# Mutating a minibinder against SecB from Myroides odoratimimus

The starting design is a 69-residue minibinder that lays four strands against the strands of its target, the protein-export chaperone SecB from Myroides odoratimimus. All structures and binding effects here are computed predictions, not measurements.

Target sequence: MEQKENKARLQFENFVVPEFYAQKIVDDSGFENIFDLEPRAVISRKEKQFHISIAIELVDLDSGIKINMLGIGVFSYDVGNEEELLSYMGLNGPAIVFPYLRSFISTYTANSGLNTVTIPTLNLSMFKQSIIENIIDLDNE

Starting binder: MSRDADIPPERREEVLRDARANGADVEPDDPISAMELGPLTYYRIEARRARYVLHYIGDRLLIVWRFPR

Co-folded model of the target and the binder:
Amino acid sequence: MEQKENKARLQFENFVVPEFYAQKIVDDSGFENIFDLEPRAVISRKEKQFHISIAIELVDLDSGIKINMLGIGVFSYDVGNEEELLSYMGLNGPAIVFPYLRSFISTYTANSGLNTVTIPTLNLSMFKQSIIENIIDLDNE
Amino acid sequence: MSRDADIPPERREEVLRDARANGADVEPDDPISAMELGPLTYYRIEARRARYVLHYIGDRLLIVWRFPR
Repeated sequence: MEQKENKARLQFENFVVPEFYAQKIVDDSGFENIFDLEPRAVISRKEKQFHISIAIELVDLDSGIKINMLGIGVFSYDVGNEEELLSYMGLNGPAIVFPYLRSFISTYTANSGLNTVTIPTLNLSMFKQSIIENIIDLDNE
Repeated sequence: MSRDADIPPERREEVLRDARANGADVEPDDPISAMELGPLTYYRIEARRARYVLHYIGDRLLIVWRFPR
């Protein structure tokens, strides 16, 4: 009984990459190392589903590569507590999606004849407030 | 799931207009492709100084992502 109810609270359904771009840096003049990450949340309360989108801008001069990526994780949930739901969107969701982007970038670079680039581990809790403040609710027009 | 699609001329004009309204520096002939994920549609614009991804549900623009070149 309790296991069934707990199992249904938050489920990660899918991960997709609508945008990925990689460029080999031949001449690094005018480039600086960059690692910028921007997470956002979109929710449908009627469908009990939210998406976590994470955009990455990466310039790694040591490996000579520039990468832009947008990854989107799709989640379904079954909770009525608003505080818990905001925590899912601001903490749990991003923490689940981020390793997928990390793995995608590592796999791409390893398979491209380049040095493998692995984005660093981050404390994603630093993004919680920004994500929560900028939630897009599909049921509010 | 992901694929480029022919974009009707009227819709292309709307996407470019929405991009400009959100500060994007796009030209009428910049390449645009579309991708669908469930009810959401994503338009990618290959502009001179940046790539943009516009997220829609129906006619409602949700997010504009900017990736500088």

From the binder's first two strands, Met35, Leu37, Leu40 and Tyr42 cover target Val16, Pro18, His51 and Ile72. Binder Arg44 and Arg51 form salt bridges with target Glu19. On the fourth strand, Trp65 and Phe67 lie across the target's strands, while Arg60, Leu62 and Ile63 meet its C-terminal stretch, from Ile136 onward.

Each candidate is built on the parent, meaning the best design so far, and compared with it.

## p.Met35Tyr

If we introduce p.Met35Tyr, predicted binding holds about steady. On the binder's first strand, tyrosine rests against target Pro18 just as methionine does. Either side chain seems able to cover the proline ring, and the parent keeps Met35.

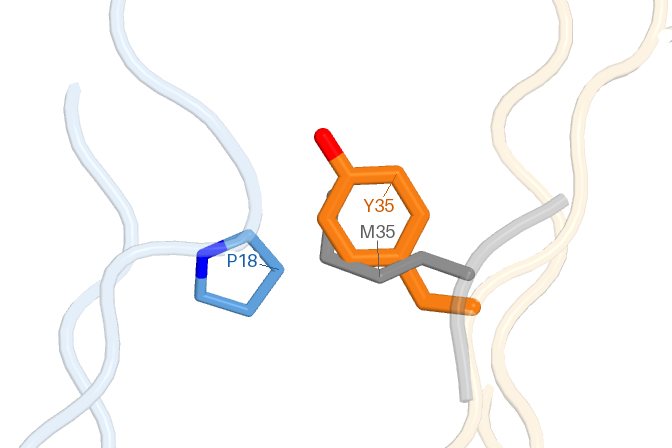
The p.Met35Tyr site beside target Pro18, with the old side chain gray, the new one orange and target residues blue. In every panel, a dashed line is a polar contact in that particular model; the text counts only contacts that most of the models share.

## p.His55Glu

Under p.His55Glu, predicted affinity goes up. On the third strand, histidine only grazes target Ser53 and Ile72, and glutamate only grazes target Val42. Elsewhere, binder Ile63 settles against target Arg40, and binder Arg51 trades its salt bridge with target Glu19 for a hydrogen bond to target Tyr21. The glutamate's own contacts do not explain the gain. This candidate becomes the parent.

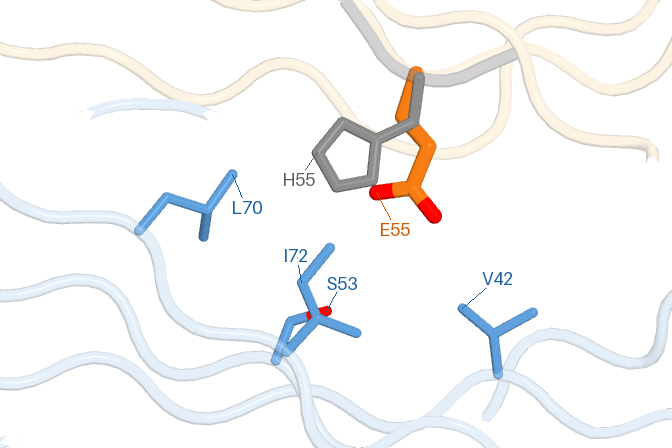
The p.His55Glu site with target Val42, Ser53, Leu70 and Ile72.

## p.Phe67Val

Against SecB, p.Phe67Val makes for a much worse predicted binder. The parent's phenylalanine lies against target Glu19, Ala55, Asn68 and Met69, whereas the valine candidate cannot be placed reliably on the target. A short, branched side chain probably cannot span the surface that the ring covers. Phe67 stays.

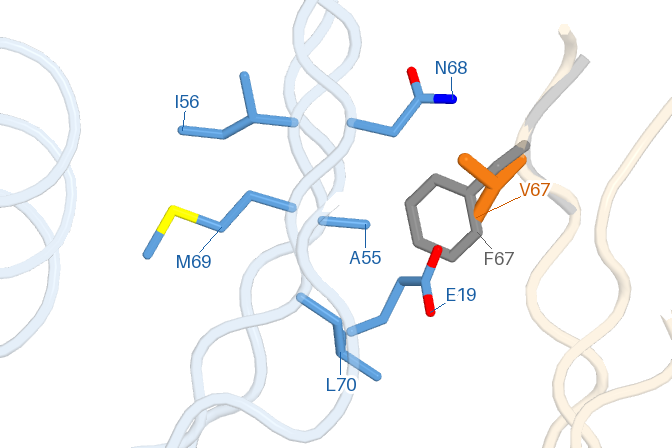
The p.Phe67Val variant laid onto the parent's pose, near target Glu19, Ala55, Asn68 and Met69.

## p.Arg51Val + p.Trp65Ile

With p.Arg51Val + p.Trp65Ile in place, predicted binding is far weaker than the parent's. Binder Arg51 normally leans on and hydrogen-bonds to target Tyr21, and binder Trp65 stretches over target Glu38, Arg40, Ser53, Ala55 and Leu70. Both replacements are smaller and purely aliphatic, and no convincing complex emerges. We cannot divide the loss between them, and neither is kept.

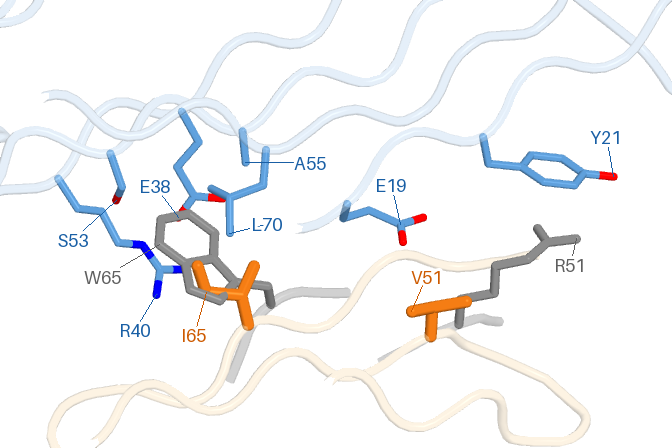
The p.Arg51Val + p.Trp65Ile sites with target Tyr21, Glu38, Arg40, Ser53, Ala55 and Leu70.

## p.Leu40Lys + p.Phe67Leu

In models of the complex, the p.Leu40Lys + p.Phe67Leu candidate binds less favorably than the parent. Lys40, on the second strand, keeps leucine's contact with target His51 and adds a hydrogen bond to it. Leu67 still reaches target Glu19 and Asn68 but lets go of Ala55 and Met69, and hydrogen bonds shift around the binder's C-terminus. The lost ring is a plausible cause, though this pair does not isolate it. The parent is unchanged.

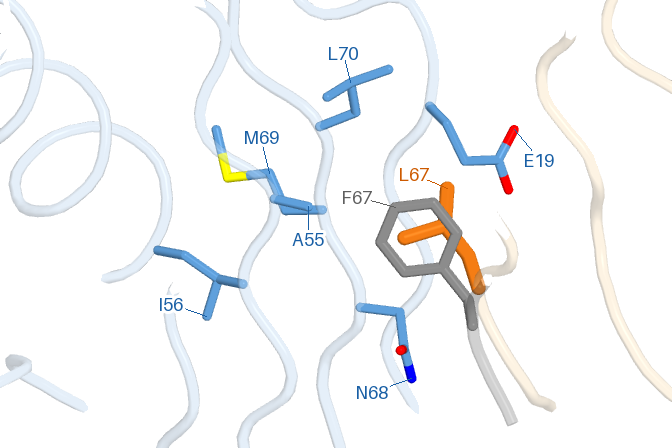
The p.Phe67Leu site with target Glu19, Ala55, Asn68 and Met69.

## p.Ile63Gln

If we introduce p.Ile63Gln, the model predicts tighter binding. Glutamine keeps isoleucine's packing against target Arg40 and Ile136, reaches Val42, and hydrogen-bonds to Arg40. The backbone of neighboring binder Val64 also bonds to that arginine, although binder Arg60 loses its hold on target Asp137 and Glu141. An amide may suit this spot, where a charged group sits beside hydrophobic ones. Gln63 is carried forward.

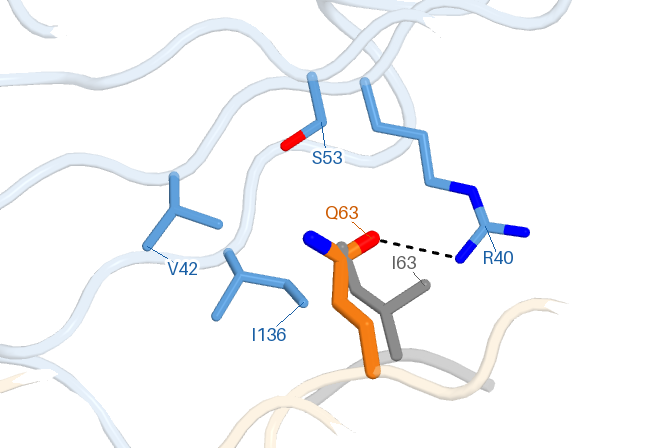
The p.Ile63Gln site with target Arg40, Val42, Ser53 and Ile136.

## p.Phe67Leu

Under p.Phe67Leu alone, predicted affinity drops sharply. Phenylalanine in this parent touches target Glu19, Ala55, Asn68, Met69 and Leu70, and leucine retains only Glu19 and Asn68. Hydrophobicity seems insufficient without the ring's breadth, so Phe67 stays. The earlier pairing with Lys40 costs less, but its parent is different, so we cannot say that lysine compensates.

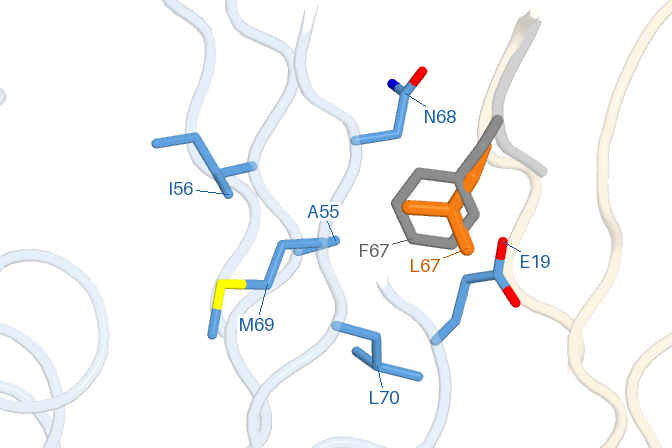
The p.Phe67Leu site with target Glu19, Ala55, Asn68, Met69 and Leu70.

## p.Leu62Trp

Against the target, p.Leu62Trp makes for a far poorer binder in the prediction. Leucine sits on target Leu138, and tryptophan extends from there to Val42, Ser44, Gln49 and His51. Meanwhile binder Ile57 comes off target Leu138, and binder Gln63 stops packing against target Arg40 and Ile136. The bulky indole appears to win its contacts at its neighbors' expense. The parent keeps Leu62.

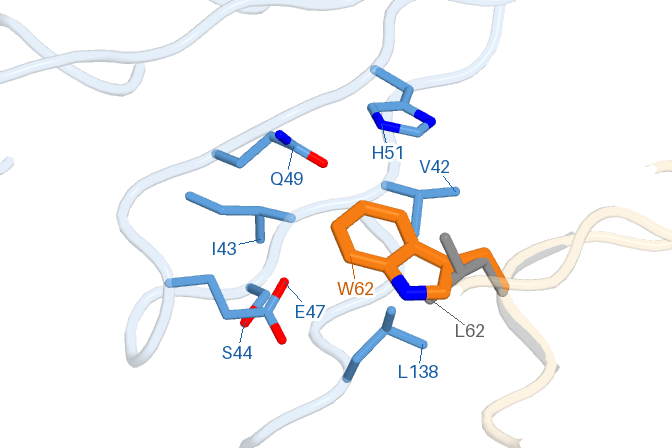
The p.Leu62Trp site, with the parent laid onto the new pose, near target Val42, Ser44, Gln49, His51 and Leu138.

## p.Met35Gly

With p.Met35Gly in place, modeled binding is weaker than the parent's. Methionine here covers target Val17 and Pro18, while glycine makes no lasting contact and may also loosen the strand. Since tyrosine is tolerated, this position probably needs a side chain substantial enough to cover the proline. Met35 remains.

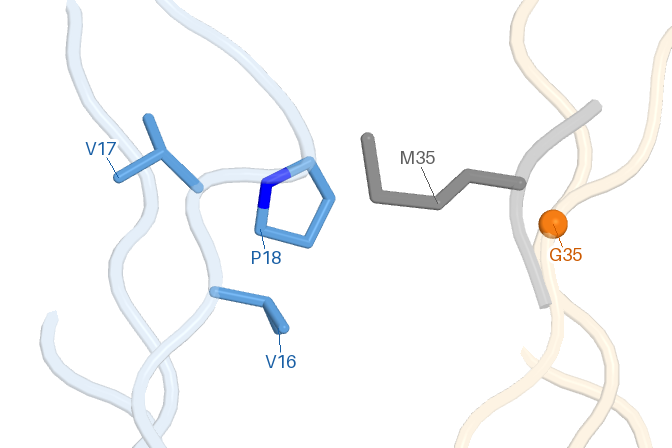
The p.Met35Gly site with target Val16, Val17 and Pro18.

## p.Arg60Glu

In the computed complex, the p.Arg60Glu candidate binds less favorably than the parent. Arginine, on the fourth strand, hydrogen-bonds to the backbone of target Leu138, but glutamate finds no stable partner. A carboxylate cannot donate to a backbone carbonyl, and nearby target Asp137 and Glu141 may repel it. Arg60 is retained.

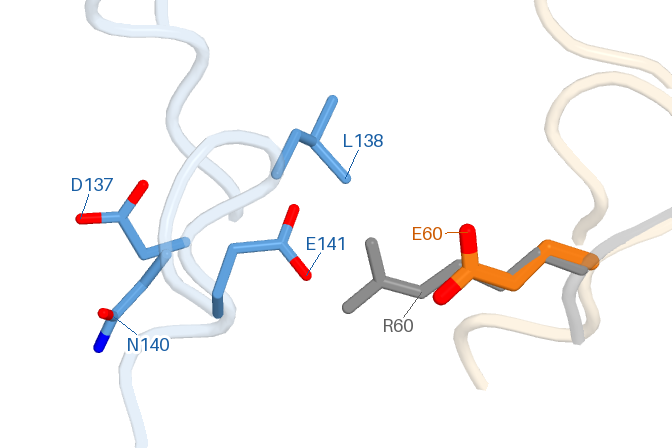
The p.Arg60Glu site with target Asp137, Leu138, Asn140 and Glu141.

## p.Trp65Asn

If we introduce p.Trp65Asn, predicted binding is much looser. The model finds no dependable arrangement of the two proteins. Tryptophan's broad face can cover both the polar side chains of target Glu38, Arg40 and Ser53 and the nonpolar Ala55 and Leu70, which a small amide presumably cannot do. This fits the earlier result involving Ile65, and Trp65 stays.

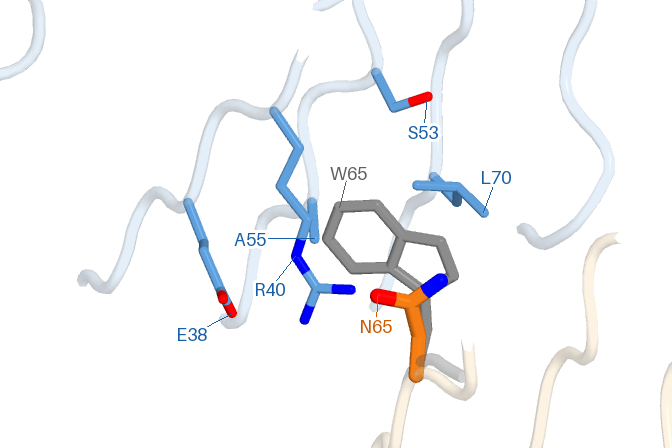
The p.Trp65Asn variant laid onto the parent's pose, near target Glu38, Arg40, Ser53, Ala55 and Leu70.

## p.Phe67Tyr

Under p.Phe67Tyr, computed affinity falls steeply. The mutation adds only a hydroxyl, yet the candidate has no trustworthy bound pose. Perhaps the site around target Ala55, Met69 and Leu70 lacks room or a partner for that group. Together with valine and leucine, this suggests a close fit to phenylalanine itself, which the parent keeps.

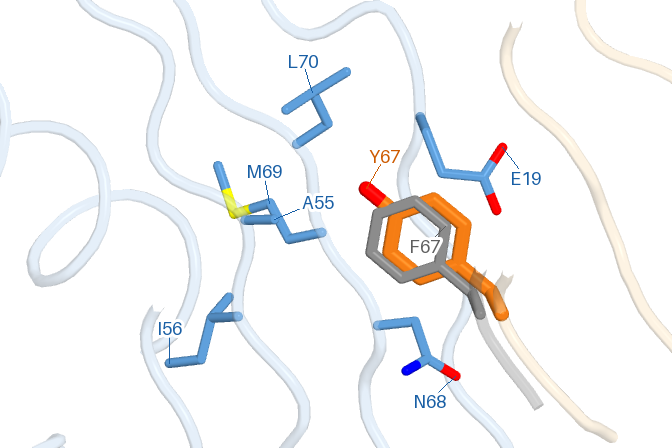
The p.Phe67Tyr site with target Glu19, Ala55, Ile56, Asn68, Met69 and Leu70.

## p.Tyr42Met

Against SecB, p.Tyr42Met makes for a worse predicted binder. Tyrosine on the second strand bridges target Pro18 and Ile72, whereas methionine touches only Pro18. Binder Gln63 and Val64 also lose contacts with target Arg40. A rigid ring likely spans this hydrophobic patch better than a flexible chain does, and Tyr42 stays.

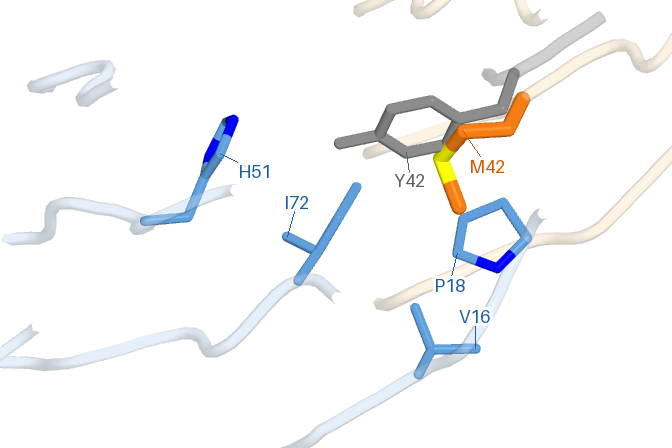
The p.Tyr42Met site with target Val16, Pro18, His51 and Ile72.

## p.Ile57Lys

With p.Ile57Lys in place, predicted binding is stronger than the parent's. Isoleucine on the third strand packs against target Leu138, while lysine hydrogen-bonds to that residue's backbone, as binder Arg60 ceases to do. Binder Leu37 also gains contact with target His51 and Ile72, though binder Glu55 and Val64 lose hydrogen bonds. A long, positive donor plausibly suits the target's acidic tail. This candidate is the new parent.

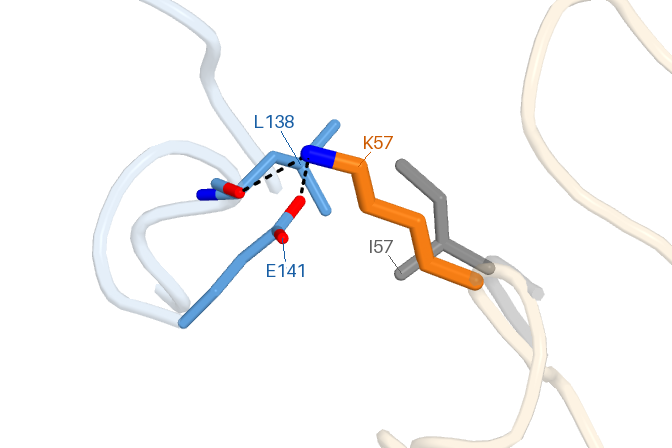
The p.Ile57Lys site with target Leu138 and Glu141.

## p.Ala47Gly + p.Gln63Ile

In models of the complex, the p.Ala47Gly + p.Gln63Ile candidate binds more favorably than the parent. Binder position 47 lies in a loop and has no persistent target contact as either residue. Restoring Ile63 gives up the hydrogen bond to target Arg40 but packs against it, keeping the contact with target Ile136. Binder Arg51 also regains its bond to target Tyr21.

Glycine might ease the loop, or isoleucine might fit this parent better than the earlier one, but neither mutation is isolated here. Both are carried forward.

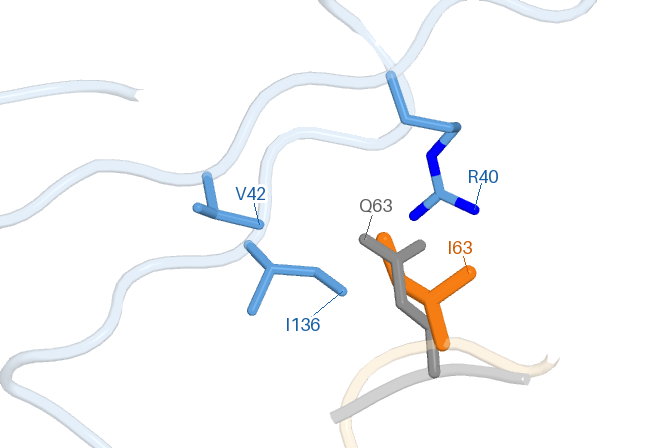
The p.Gln63Ile site with target Arg40, Val42 and Ile136.

## p.Lys57Tyr

If we introduce p.Lys57Tyr, we see far looser predicted binding. Lysine in this parent both packs against target Leu138 and bonds to its backbone, while tyrosine only packs. Binder Arg51 and Pro68 also lose hydrogen bonds to target Tyr21 and Asn68, respectively. Isoleucine likewise only packs here and trails lysine, so the bond and charge probably help, and the ring's bulk may add a further penalty. Lys57 stays.

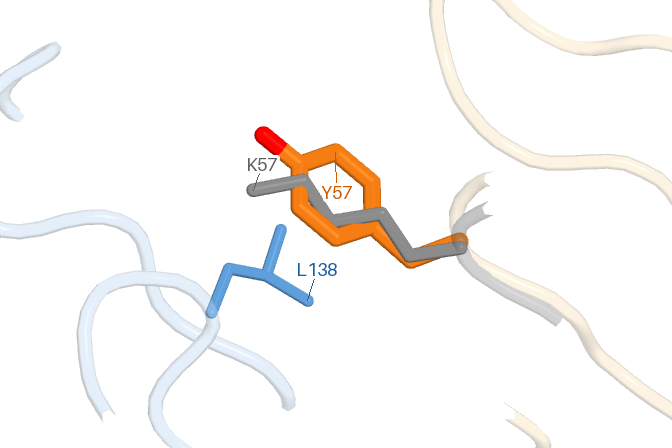
The p.Lys57Tyr site beside target Leu138.

## p.Arg44Asn + p.Phe67Val

Under p.Arg44Asn + p.Phe67Val, predicted affinity goes down greatly. No credible pose is found. Asparagine lacks the charge for binder Arg44's salt bridge with target Glu19, and valine again removes the ring at binder position 67. Since p.Phe67Val alone is highly damaging in an earlier parent, we learn little about Arg44. Neither mutation is kept.

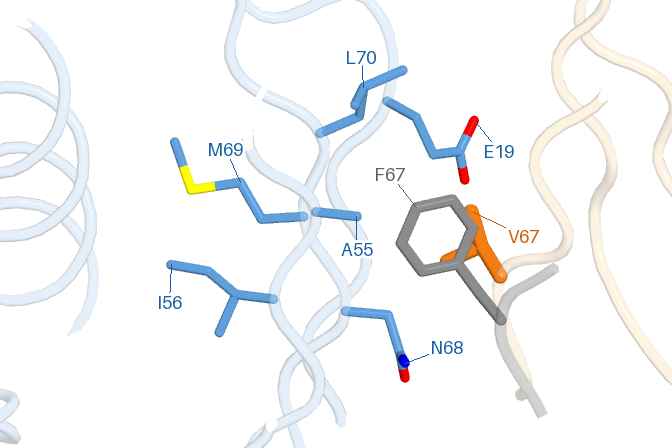
The p.Phe67Val site with target Glu19, Ala55, Asn68, Met69 and Leu70.

## The final design

The best design overall is the p.Ala47Gly + p.Gln63Ile candidate. With position 63 back to isoleucine, it differs from the start by p.Ala47Gly + p.His55Glu + p.Ile57Lys. It is predicted to bind far better than the starting design, with a confidently modeled interface.

Final binder: MSRDADIPPERREEVLRDARANGADVEPDDPISAMELGPLTYYRIEGRRARYVLEYKGDRLLIVWRFPR

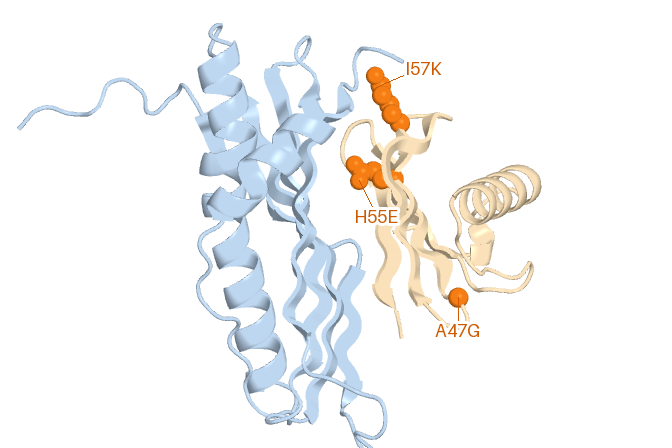
The whole final complex, with the target pale blue, the binder pale orange and the side chains that differ from the start as orange spheres.

## What SecB wants from a binder

The predictions favor an aromatic pair on the binder's fourth strand: Trp65 across the surface from target Glu38 to Leu70, and Phe67 against target Ala55 and Met69. Every replacement tried at either position lowers predicted binding. Around target Pro18, they favor a ring at binder position 42 and a substantial side chain, methionine or tyrosine, at 35.

At the target's acidic tail, the models favor positive hydrogen-bond donors, binder Lys57 and Arg60, beside a modestly sized Leu62. Binder position 63 can meet target Arg40 and Ile136 with glutamine or isoleucine. Glutamate is favored over histidine at binder position 55, for unclear reasons. Binder Arg44 and Arg51 engage target Glu19 and Tyr21, but neither is tested alone.

The predictions argue against shrinking the binder's aromatic pair, adding a hydroxyl at 67, stripping the side chain from 35, placing an acid at 60, or crowding target Leu138 with a large ring at 57 or 62.